# Mutation by mutation: a 70-residue minibinder against a Vagococcus resolvase HTH domain-containing protein

The target is the Resolvase HTH domain-containing protein from Vagococcus.

Target sequence: MKIGFIRGLTVNAEMANSCDKIIFADDTKGVSQAITAFIDEYAEEELFFQSLVELRLQISQMLPILEKANERCVTIRFIDKGHLPQLTDREYMRVLLGFSRQEKKIRSICTKESLARVRLEGTVIGRPAISTTTINEIRSLSHQHGKSIREVSAICGVSIGTVHKYAKK

Starting minibinder sequence: MSLSEIFTQIRDLIFDLADMINNGDKDKEKINDLKEAAEELKADYEASGEEDEDYEELFEIFFSLFKKLQ

Here is the predicted structure of the unmutated complex.
């Protein structure tokens, strides 16, 4: 069976068309426990979530859920994968798990260094916003100093793709 | 290169490539530059001596996305 889990009160058309059954969160003990119980109860079925945004979970709250799914050998299917719609369901879950683990490690370091507040405000797994200062540096190094894309990437500490994006503007 | 820097860059490369696929951007020079950056980053990861399945999977996912642009 295709079983959907919803934290909210309403089912959108995509979820309704994708699933045979919808479970609404009983989050009296917290939504993370409700999701973990859902995975445990329906581990042999095809499990669907609408999106990370619909679940309204911070990255730290997603890690136990993703680890439970991985432990049970369950691939959670997200209907809306946000910025990564080309990933298979397995690839998307593996990305989320890897990102969640690394963000947890970074948060631990930043908490000791008094920077954790900025990182912990991220409630959706995604790409951090690039500062306007860094954008201006990319443009200056590329246009005014004639640096290569690889040189700009190294100097600014950003990916080659980020340099491509901003150097051509 | 530290592992946290490698993580940040492979994450950004995955999003950059996904954005190209999403926008139908077929710029071959840009695609090749992303591929080469990922290959160099993977070499840096392997030189670190770390064996972390999360990193290996992130590289695997990047190259899987790359094949989808072919």
């Amino acid at each position: 069976m295709k079983i959907g889990f919803i934290r909210g009160l309403t089912v959108n058309a995509e979820m309704a068309n994708s699933c045979d059954k919808i479970i609404f969160a009983d989050d009296t003990k917290g939504v993370s426990q409700a999701i973990t119980a859902f995975i445990d109860e329906y581990a042999e079925e095809e499990l669907f979530f609408q999106s990370l945004v619909e679940l309204r979970l911070q990255i730290s709250q997603m890690l136990p859920i993703l680890e439970k799914a991985n432990e049970r050998c369950v691939t959670i299917r997200f209907i809306d994968k946000g910025h990564l719609p080309q990933l298979t369901d397995r690839e998307y879950m593996r990305v989320l798990l890897g990102f969640s683990r690394q963000e947890k490690k970074i948060r631990s370091i930043c908490t000791k260094e008094s920077l954790a507040r900025v990182r912990l405000e991220g409630t959706v797994i995604g790409r951090p916003a690039i500062s306007t200062t860094t954008i201006n540096e990319i443009r200056s190094l590329s246009h005014q100093h004639g640096k290569s894309i690889r040189e700009v990437s190294a100097i600014c500490g950003v990916s080659i793709g980020t340099v491509h994006k901003y150097a051509k503007k | 290169m530290s592992l946290s820097e490698i993580f940040t860059q492979i994450r950004d490369l995955i999003f950059d490539l996904a954005d190209m696929i999403n926008n139908g951007d077929k710029d071959k020079e840009k695609i090749n530059d992303l591929k080469e950056a990922a290959e160099e980053l993977k070499a840096d990861y392997e030189a670190s001596g770390e064996e972390d399945e999360d990193y290996e999977e992130l590289f695997e996912i990047f190259f899987s996305l790359f094949k989808k642009l072919q």

Every structure here, and every change in binding, is computed rather than measured.

## T8→Y

Relative to the starting design, T8→Y makes the protein a far better predicted binder of the target. Position 8 sits in the binder's first helix. With T8, the model gives no trustworthy picture of the complex, so we have no "before" contacts to compare. With Y8, a pose appears: the tyrosine hydrogen-bonds to target E103 and lies against E103 and I106, both helical residues. A plausible reading is that tyrosine suits this mixed patch because it offers both an aromatic ring and a polar hydroxyl. Y8 is carried forward, and this becomes the best design so far.

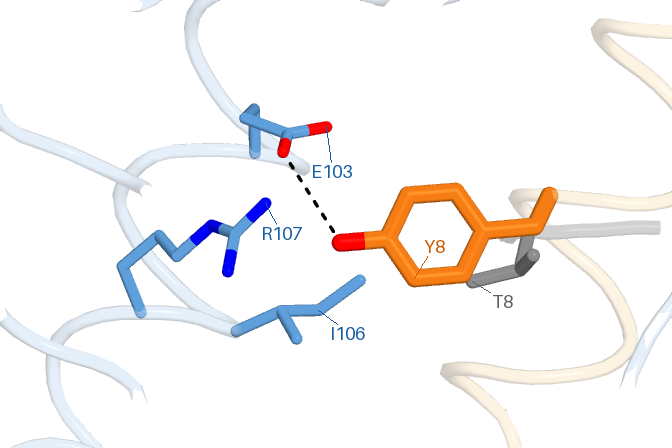
Close-up of T8→Y, with the old side chain in gray, the new one in orange and target residues E103, I106 and R107 in blue. Throughout, dashed lines are the polar contacts of just the one model drawn; only those that persist from model to model count as bonds in the text.

## D54→F

Next, D54→F: set against the best design so far, this design is predicted to underperform by a wide margin. D54 is in the binder's third helix. Before the change it forms a salt bridge with target R101, hydrogen-bonds to Q102 and rests against G98, R101 and Q102. With F54, the model no longer settles on a reliable complex, so there are no new contacts to read. Phenylalanine has no charge to pair with R101, which probably contributes to the loss. D54 stays.

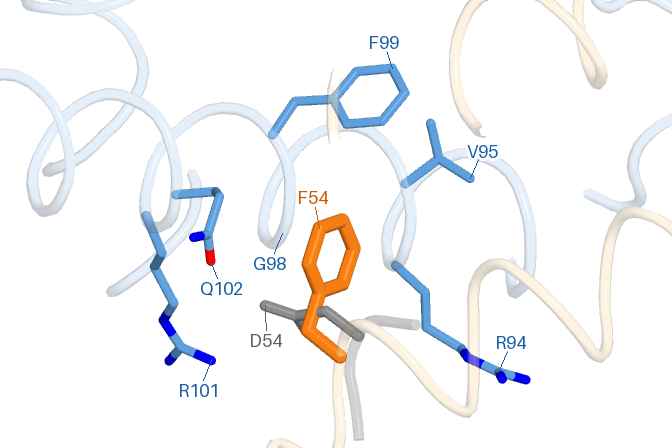
Close-up of D54→F, with target residues R94, V95, G98, F99, R101 and Q102.

## F15→K

The F15→K design is predicted to show far weaker binding than the best design so far. F15 is in the first helix, and its ring touches target H83, L84, F99, G126 and R127, a site that draws on both loops and a helix. With K15, the predicted complex is no longer dependable. My inference is that a positively charged lysine is a poor replacement for an aromatic ring here, with R127 already supplying positive charge nearby. F15 is kept.

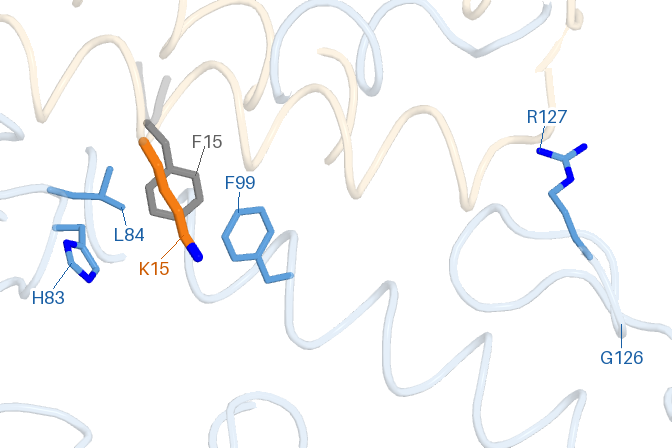
Close-up of F15→K, with target residues H83, L84, F99, G126 and R127.

## Y55→T and E57→I

Here two mutations arrive together, Y55→T and E57→I, and predicted binding by this design trails that of the best design so far. Both positions are in the third helix. Y55 lies against target Q102, and T55 makes no lasting contact. E57 touches R94 and forms a salt bridge with it; I57 still touches R94 but cannot form the bridge. Around them, S4, F7 and Y8 shift their contacts among G98, Q102, E103 and I106. Losing the charge pair with R94 may matter, but the two changes can't be separated. Both original residues stay.

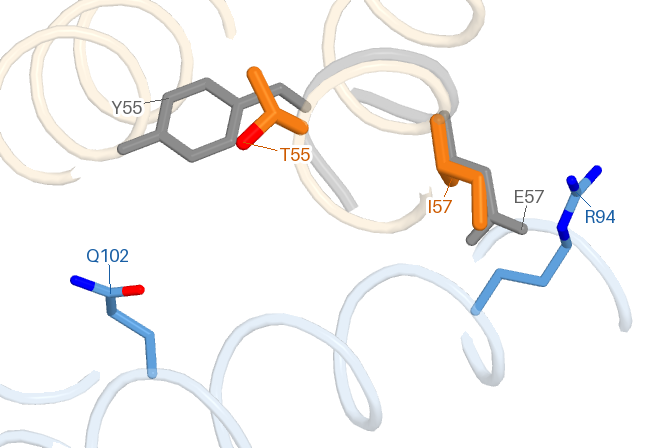
Close-up of Y55→T and E57→I, with target residues R94 and Q102.

## E60→M

Engagement of the target by the E60→M design is predicted to wane. This one is awkward to explain. E60 is in the third helix, but it has no steady contact with the target, and neither does M60. We exchange a charged side chain for an uncharged, more hydrophobic one, and the listed contacts simply don't tell us why that costs anything. The best design so far keeps E60.

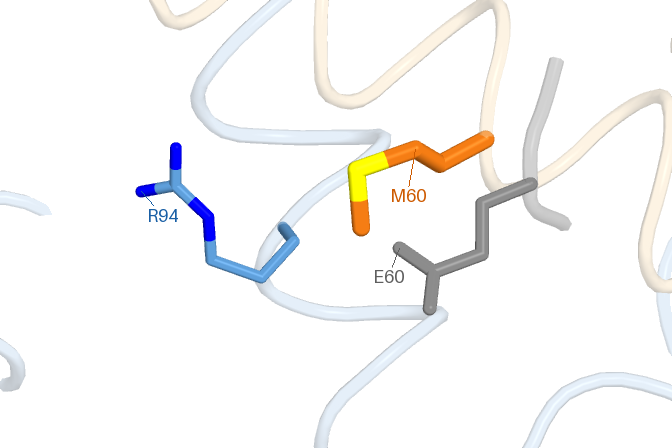
Close-up of E60→M, with target residue R94.

## Q9→S

Mutation Q9→S; the predicted binding call is far below that of the best design so far. Q9 is in the first helix, next door to Y8, and its only noted contact is a marginal one with target S159, in a loop. With S9, the model loses its confident view of the complex. Serine is shorter than glutamine, though so slight a contact hardly accounts for so large a drop. The cause remains open, and Q9 is retained.

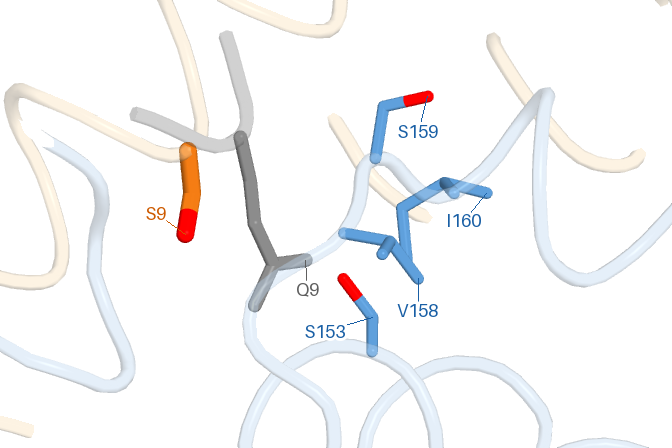
Close-up of Q9→S, with target residues S153, V158, S159 and I160.

## D33→E

Relative to the best design so far, D33→E makes the protein a poorer predicted binder of the target. D33 is in the second helix, up against target H164. E33 keeps the negative charge but is one carbon longer, and it is left with only faint contacts to I149 and H164. Elsewhere, Y55 gains a hydrogen bond to Q102, while Y8 loses its contacts with E103 and D19 loses its salt bridge with R127. The extra length may fit less well beside H164, even with the charge unchanged. D33 stays.

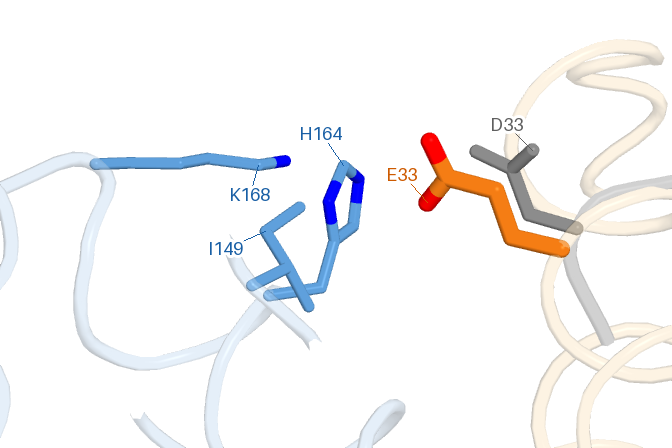
Close-up of D33→E, with target residues I149, H164 and K168.

## D54→S

Back to position 54, now with D54→S: against the best design so far, this design is predicted to underperform heavily. The aspartate's salt bridge with target R101 goes, as do its hydrogen bond to Q102 and its contact with G98. S54 still rests against Q102. Y55 picks up a hydrogen bond to Q102, but Y8 no longer lies against E103. Serine is small and polar but carries no charge, so the shared weakness of S54 and the earlier F54 is consistent with a need for negative charge facing R101. D54 is retained.

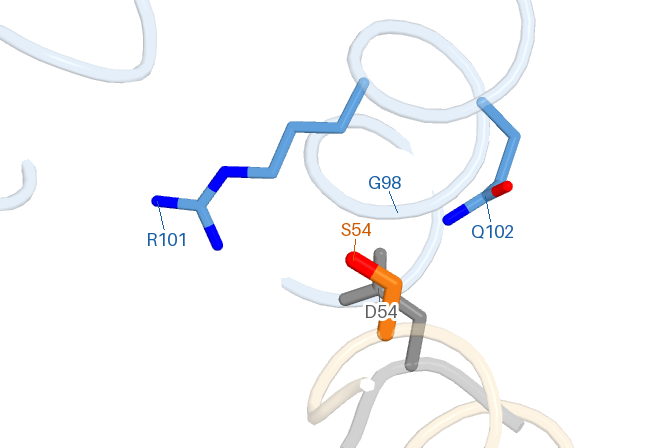
Close-up of D54→S, with target residues G98, R101 and Q102.

## F15→L and E40→N

The design with F15→L and E40→N is expected to bind far less well than the best design so far. F15 we know: a ring in contact with target H83, L84, F99, G126 and R127. E40, in the second helix, forms a salt bridge with target R150. The paired change leaves no dependable complex to inspect. Leucine is hydrophobic but not aromatic, and asparagine has no charge to offer R150, so either loss could hurt. The pair doesn't tell us which one dominates. F15 and E40 both stay.

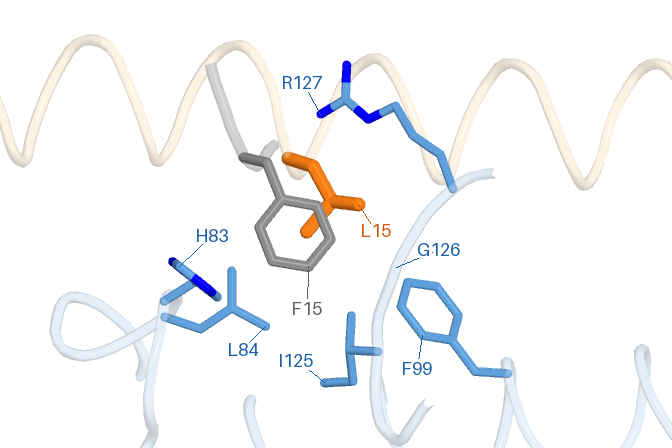
Close-up of F15→L, with target residues H83, L84, F99, I125, G126 and R127.

## I21→L and S64→R

With I21→L and S64→R together, predicted binding surpasses that of the best design so far, a plain improvement. In the first helix, I21 touches target Q86, and L21 does the same. The larger change is in the third helix. S64 hydrogen-bonds to target E91; R64 instead forms a salt bridge with E91, lies against it and reaches the backbone of Q86. K68 also gains a hydrogen bond to Q86, while S4, F7 and Y8 rearrange their contacts. A positive side chain facing an acidic one is a sensible explanation, though the pair alone can't assign the credit. L21 and R64 are both carried forward in the new best design so far.

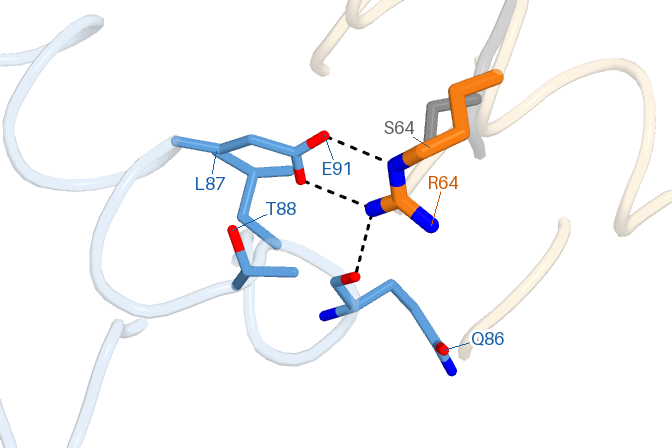
Close-up of S64→R, with target residues Q86, L87, T88 and E91.

## E53→Y and I61→N

For E53→Y with I61→N, engagement of the target is predicted to wane sharply. Both positions are in the third helix. E53 forms salt bridges with target R94 and R101, and I61 lies against L87 and E91. After the double change, the model offers no pose we can trust. Tyrosine removes a negative charge facing two arginines, and asparagine puts a polar group where a hydrophobic one was. Either may contribute, but neither can be blamed alone. E53 and I61 remain.

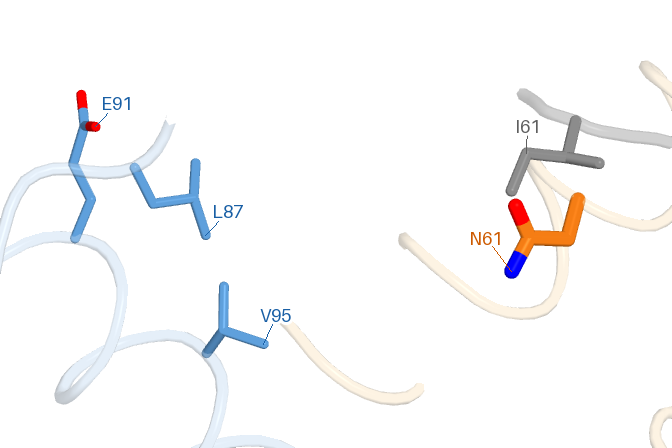
Close-up of I61→N, with target residues L87, E91 and V95.

## L58→N and R64→Q

Mutations L58→N and R64→Q; the predicted binding call drops far below that of the best design so far. L58, in the third helix, makes only slight contact with target V95 and F99. R64 is the recent arrival, bridging to E91 and hydrogen-bonding to the backbone of Q86. With N58 and Q64 together, the complex can no longer be modelled reliably. Glutamine is polar but uncharged, so it can't keep the salt bridge; asparagine is a polar substitute for a hydrophobic residue. Their separate effects are unknown. L58 and R64 stay.

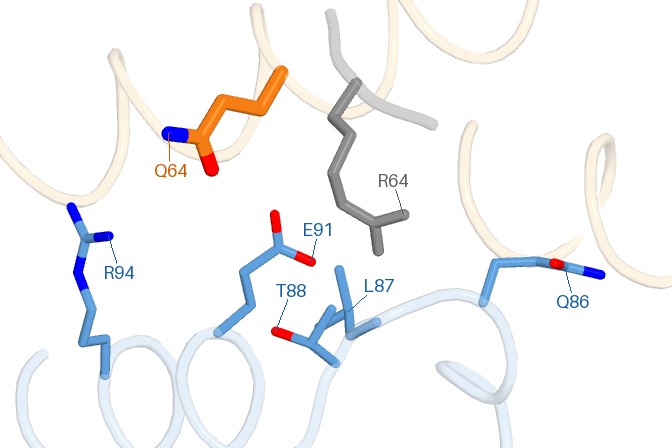
Close-up of R64→Q, with target residues Q86, L87, T88, E91 and R94.

## A18→S

Relative to the best design so far, A18→S makes the protein a roughly equivalent predicted binder of the target. A18, in the first helix, only grazes target H83 and L84. S18 hydrogen-bonds to the backbone of H83, which sounds like a gain, but N22 gives up its own hydrogen bond to that same backbone. D52 also gains a salt bridge with K105. Perhaps one polar contact largely replaces another. The best design so far keeps A18.

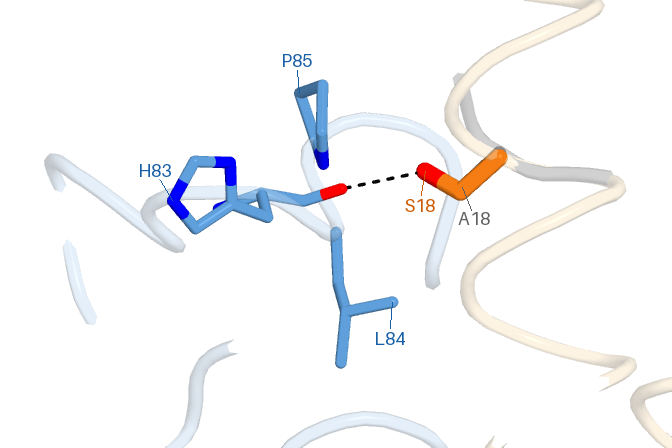
Close-up of A18→S, with target residues H83, L84 and P85.

## L58→F

We return to position 58 with L58→F: measured against the best design so far, this design is predicted to outperform it by a wide margin. L58 makes only slight contact with target V95 and F99. F58 lies firmly against G98, F99 and Q102, all helical residues. At the same time, S4 and F7 regain contact with I106, and Y8 regains its hydrogen bond to E103, while S4 loses one to Q102 and F7 leaves G98. The likely reason is that a larger, aromatic side chain covers more of this surface, which includes the target's own F99. F58 is carried forward, giving a new best design so far.

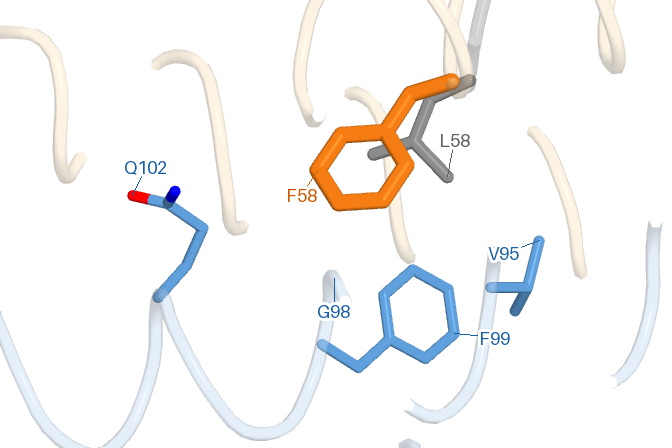
Close-up of L58→F, with target residues V95, G98, F99 and Q102.

## L21→I

The L21→I design is predicted to bind about on par with the best design so far. This restores the original isoleucine, and both residues touch target Q86. Nearby, the backbone of A18 and the side chain of N22 gain hydrogen bonds to Q86, while K68 loses one. Leucine and isoleucine are similar in size and hydrophobicity, so near equivalence is reasonable. It also hints that R64 mattered more than L21 when they arrived together, although F58 has since changed the background. L21 stays.

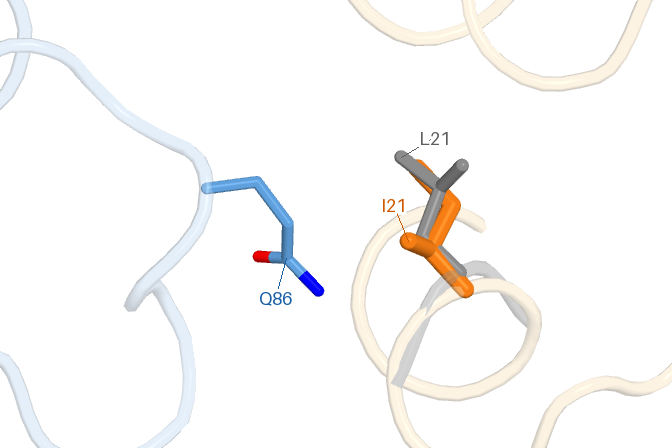
Close-up of L21→I, with target residue Q86.

## A18→L and D33→Y

With A18→L and D33→Y, predicted binding falls far behind that of the best design so far. L18 gains contact with target L84, Q86 and L87, where A18 only grazes H83 and L84. Y33 lies against I149, I160 and H164, but D33's hydrogen bond to H164 disappears. Away from these sites, F15 touches I125 and D44 bridges to R150, while Y8 loses contact with E103 and R11 loses its contacts with G126 and R127. So more local contact doesn't guarantee better predicted binding. The larger side chains may disturb the fit elsewhere, but we can't divide the blame. A18 and D33 remain.

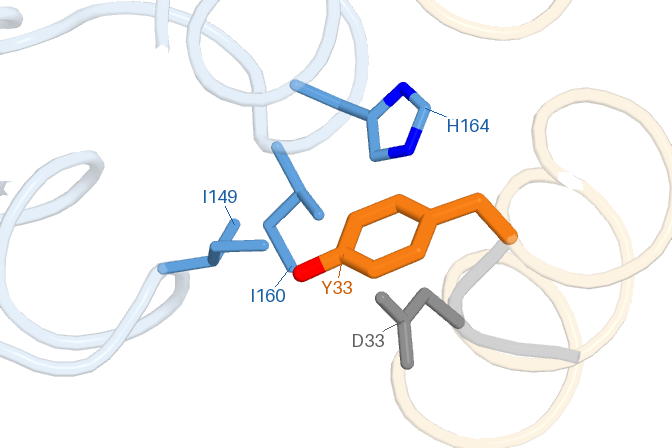
Close-up of D33→Y, with target residues I149, I160 and H164.

## N22→E

For N22→E, engagement of the target is predicted to persist essentially unchanged. N22, in the first helix, hydrogen-bonds to the backbone of target H83 and touches P85. E22 gives up both and hydrogen-bonds to Q86 instead. The backbone of A18 also gains a hydrogen bond to Q86, while L34 loses contact with I160 and K68 loses its bond to Q86. Both residues are polar, and one set of contacts seems to stand in for another. N22 stays.

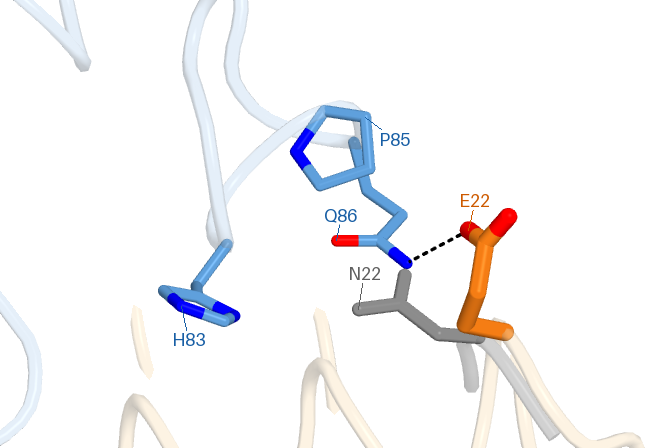
Close-up of N22→E, with target residues H83, P85 and Q86.

## The best design overall

The best design overall is the one that arrives with L58→F. It carries Y8, L21, F58 and R64, and is predicted to bind far better than the starting design.

Final minibinder sequence: MSLSEIFYQIRDLIFDLADMLNNGDKDKEKINDLKEAAEELKADYEASGEEDEDYEEFFEIFFRLFKKLQ

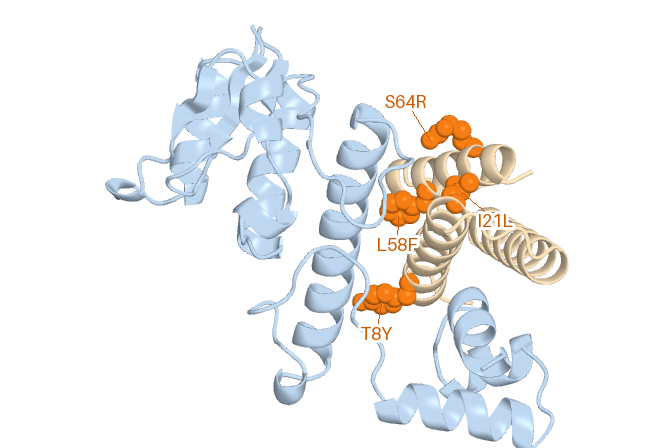
The whole final complex, with the target in pale blue, the binder in pale orange and the side chains that differ from the start as orange spheres.

## What this target wants from a binder

The predictions favor aromatic side chains at three positions on the binder. Y8 meets E103 and I106, F15 touches L84, F99 and R127 among others, and F58 covers G98, F99 and Q102. At 15, lysine alone is heavily penalized; leucine fails too, but only alongside E40→N.

Charge should complement the target. D54, facing R101, is the clearest case, since both phenylalanine and serine are predicted to cost a great deal there. E53 near R94 and R101, and E40 near R150, fit the same pattern, but were changed only in company. D16 and D19 also pair with R127 in the final model, though neither was varied. Opposite E91, the predictions favor a positive side chain such as R64, again with the caution that its changes came in pairs.

At 33, a short acid beside H164 is favored: the longer glutamate is predicted to be worse, and tyrosine does badly in a pair. Positions 18, 21 and 22 tolerate the gentle swaps A to S, L to I and N to E.

What the predictions advise against is removing charges that face arginines, or judging a mutation by its local contacts alone. Q9 and E60 touch little or nothing, yet changing them is predicted to be costly for reasons the contacts don't reveal, so they are best left alone.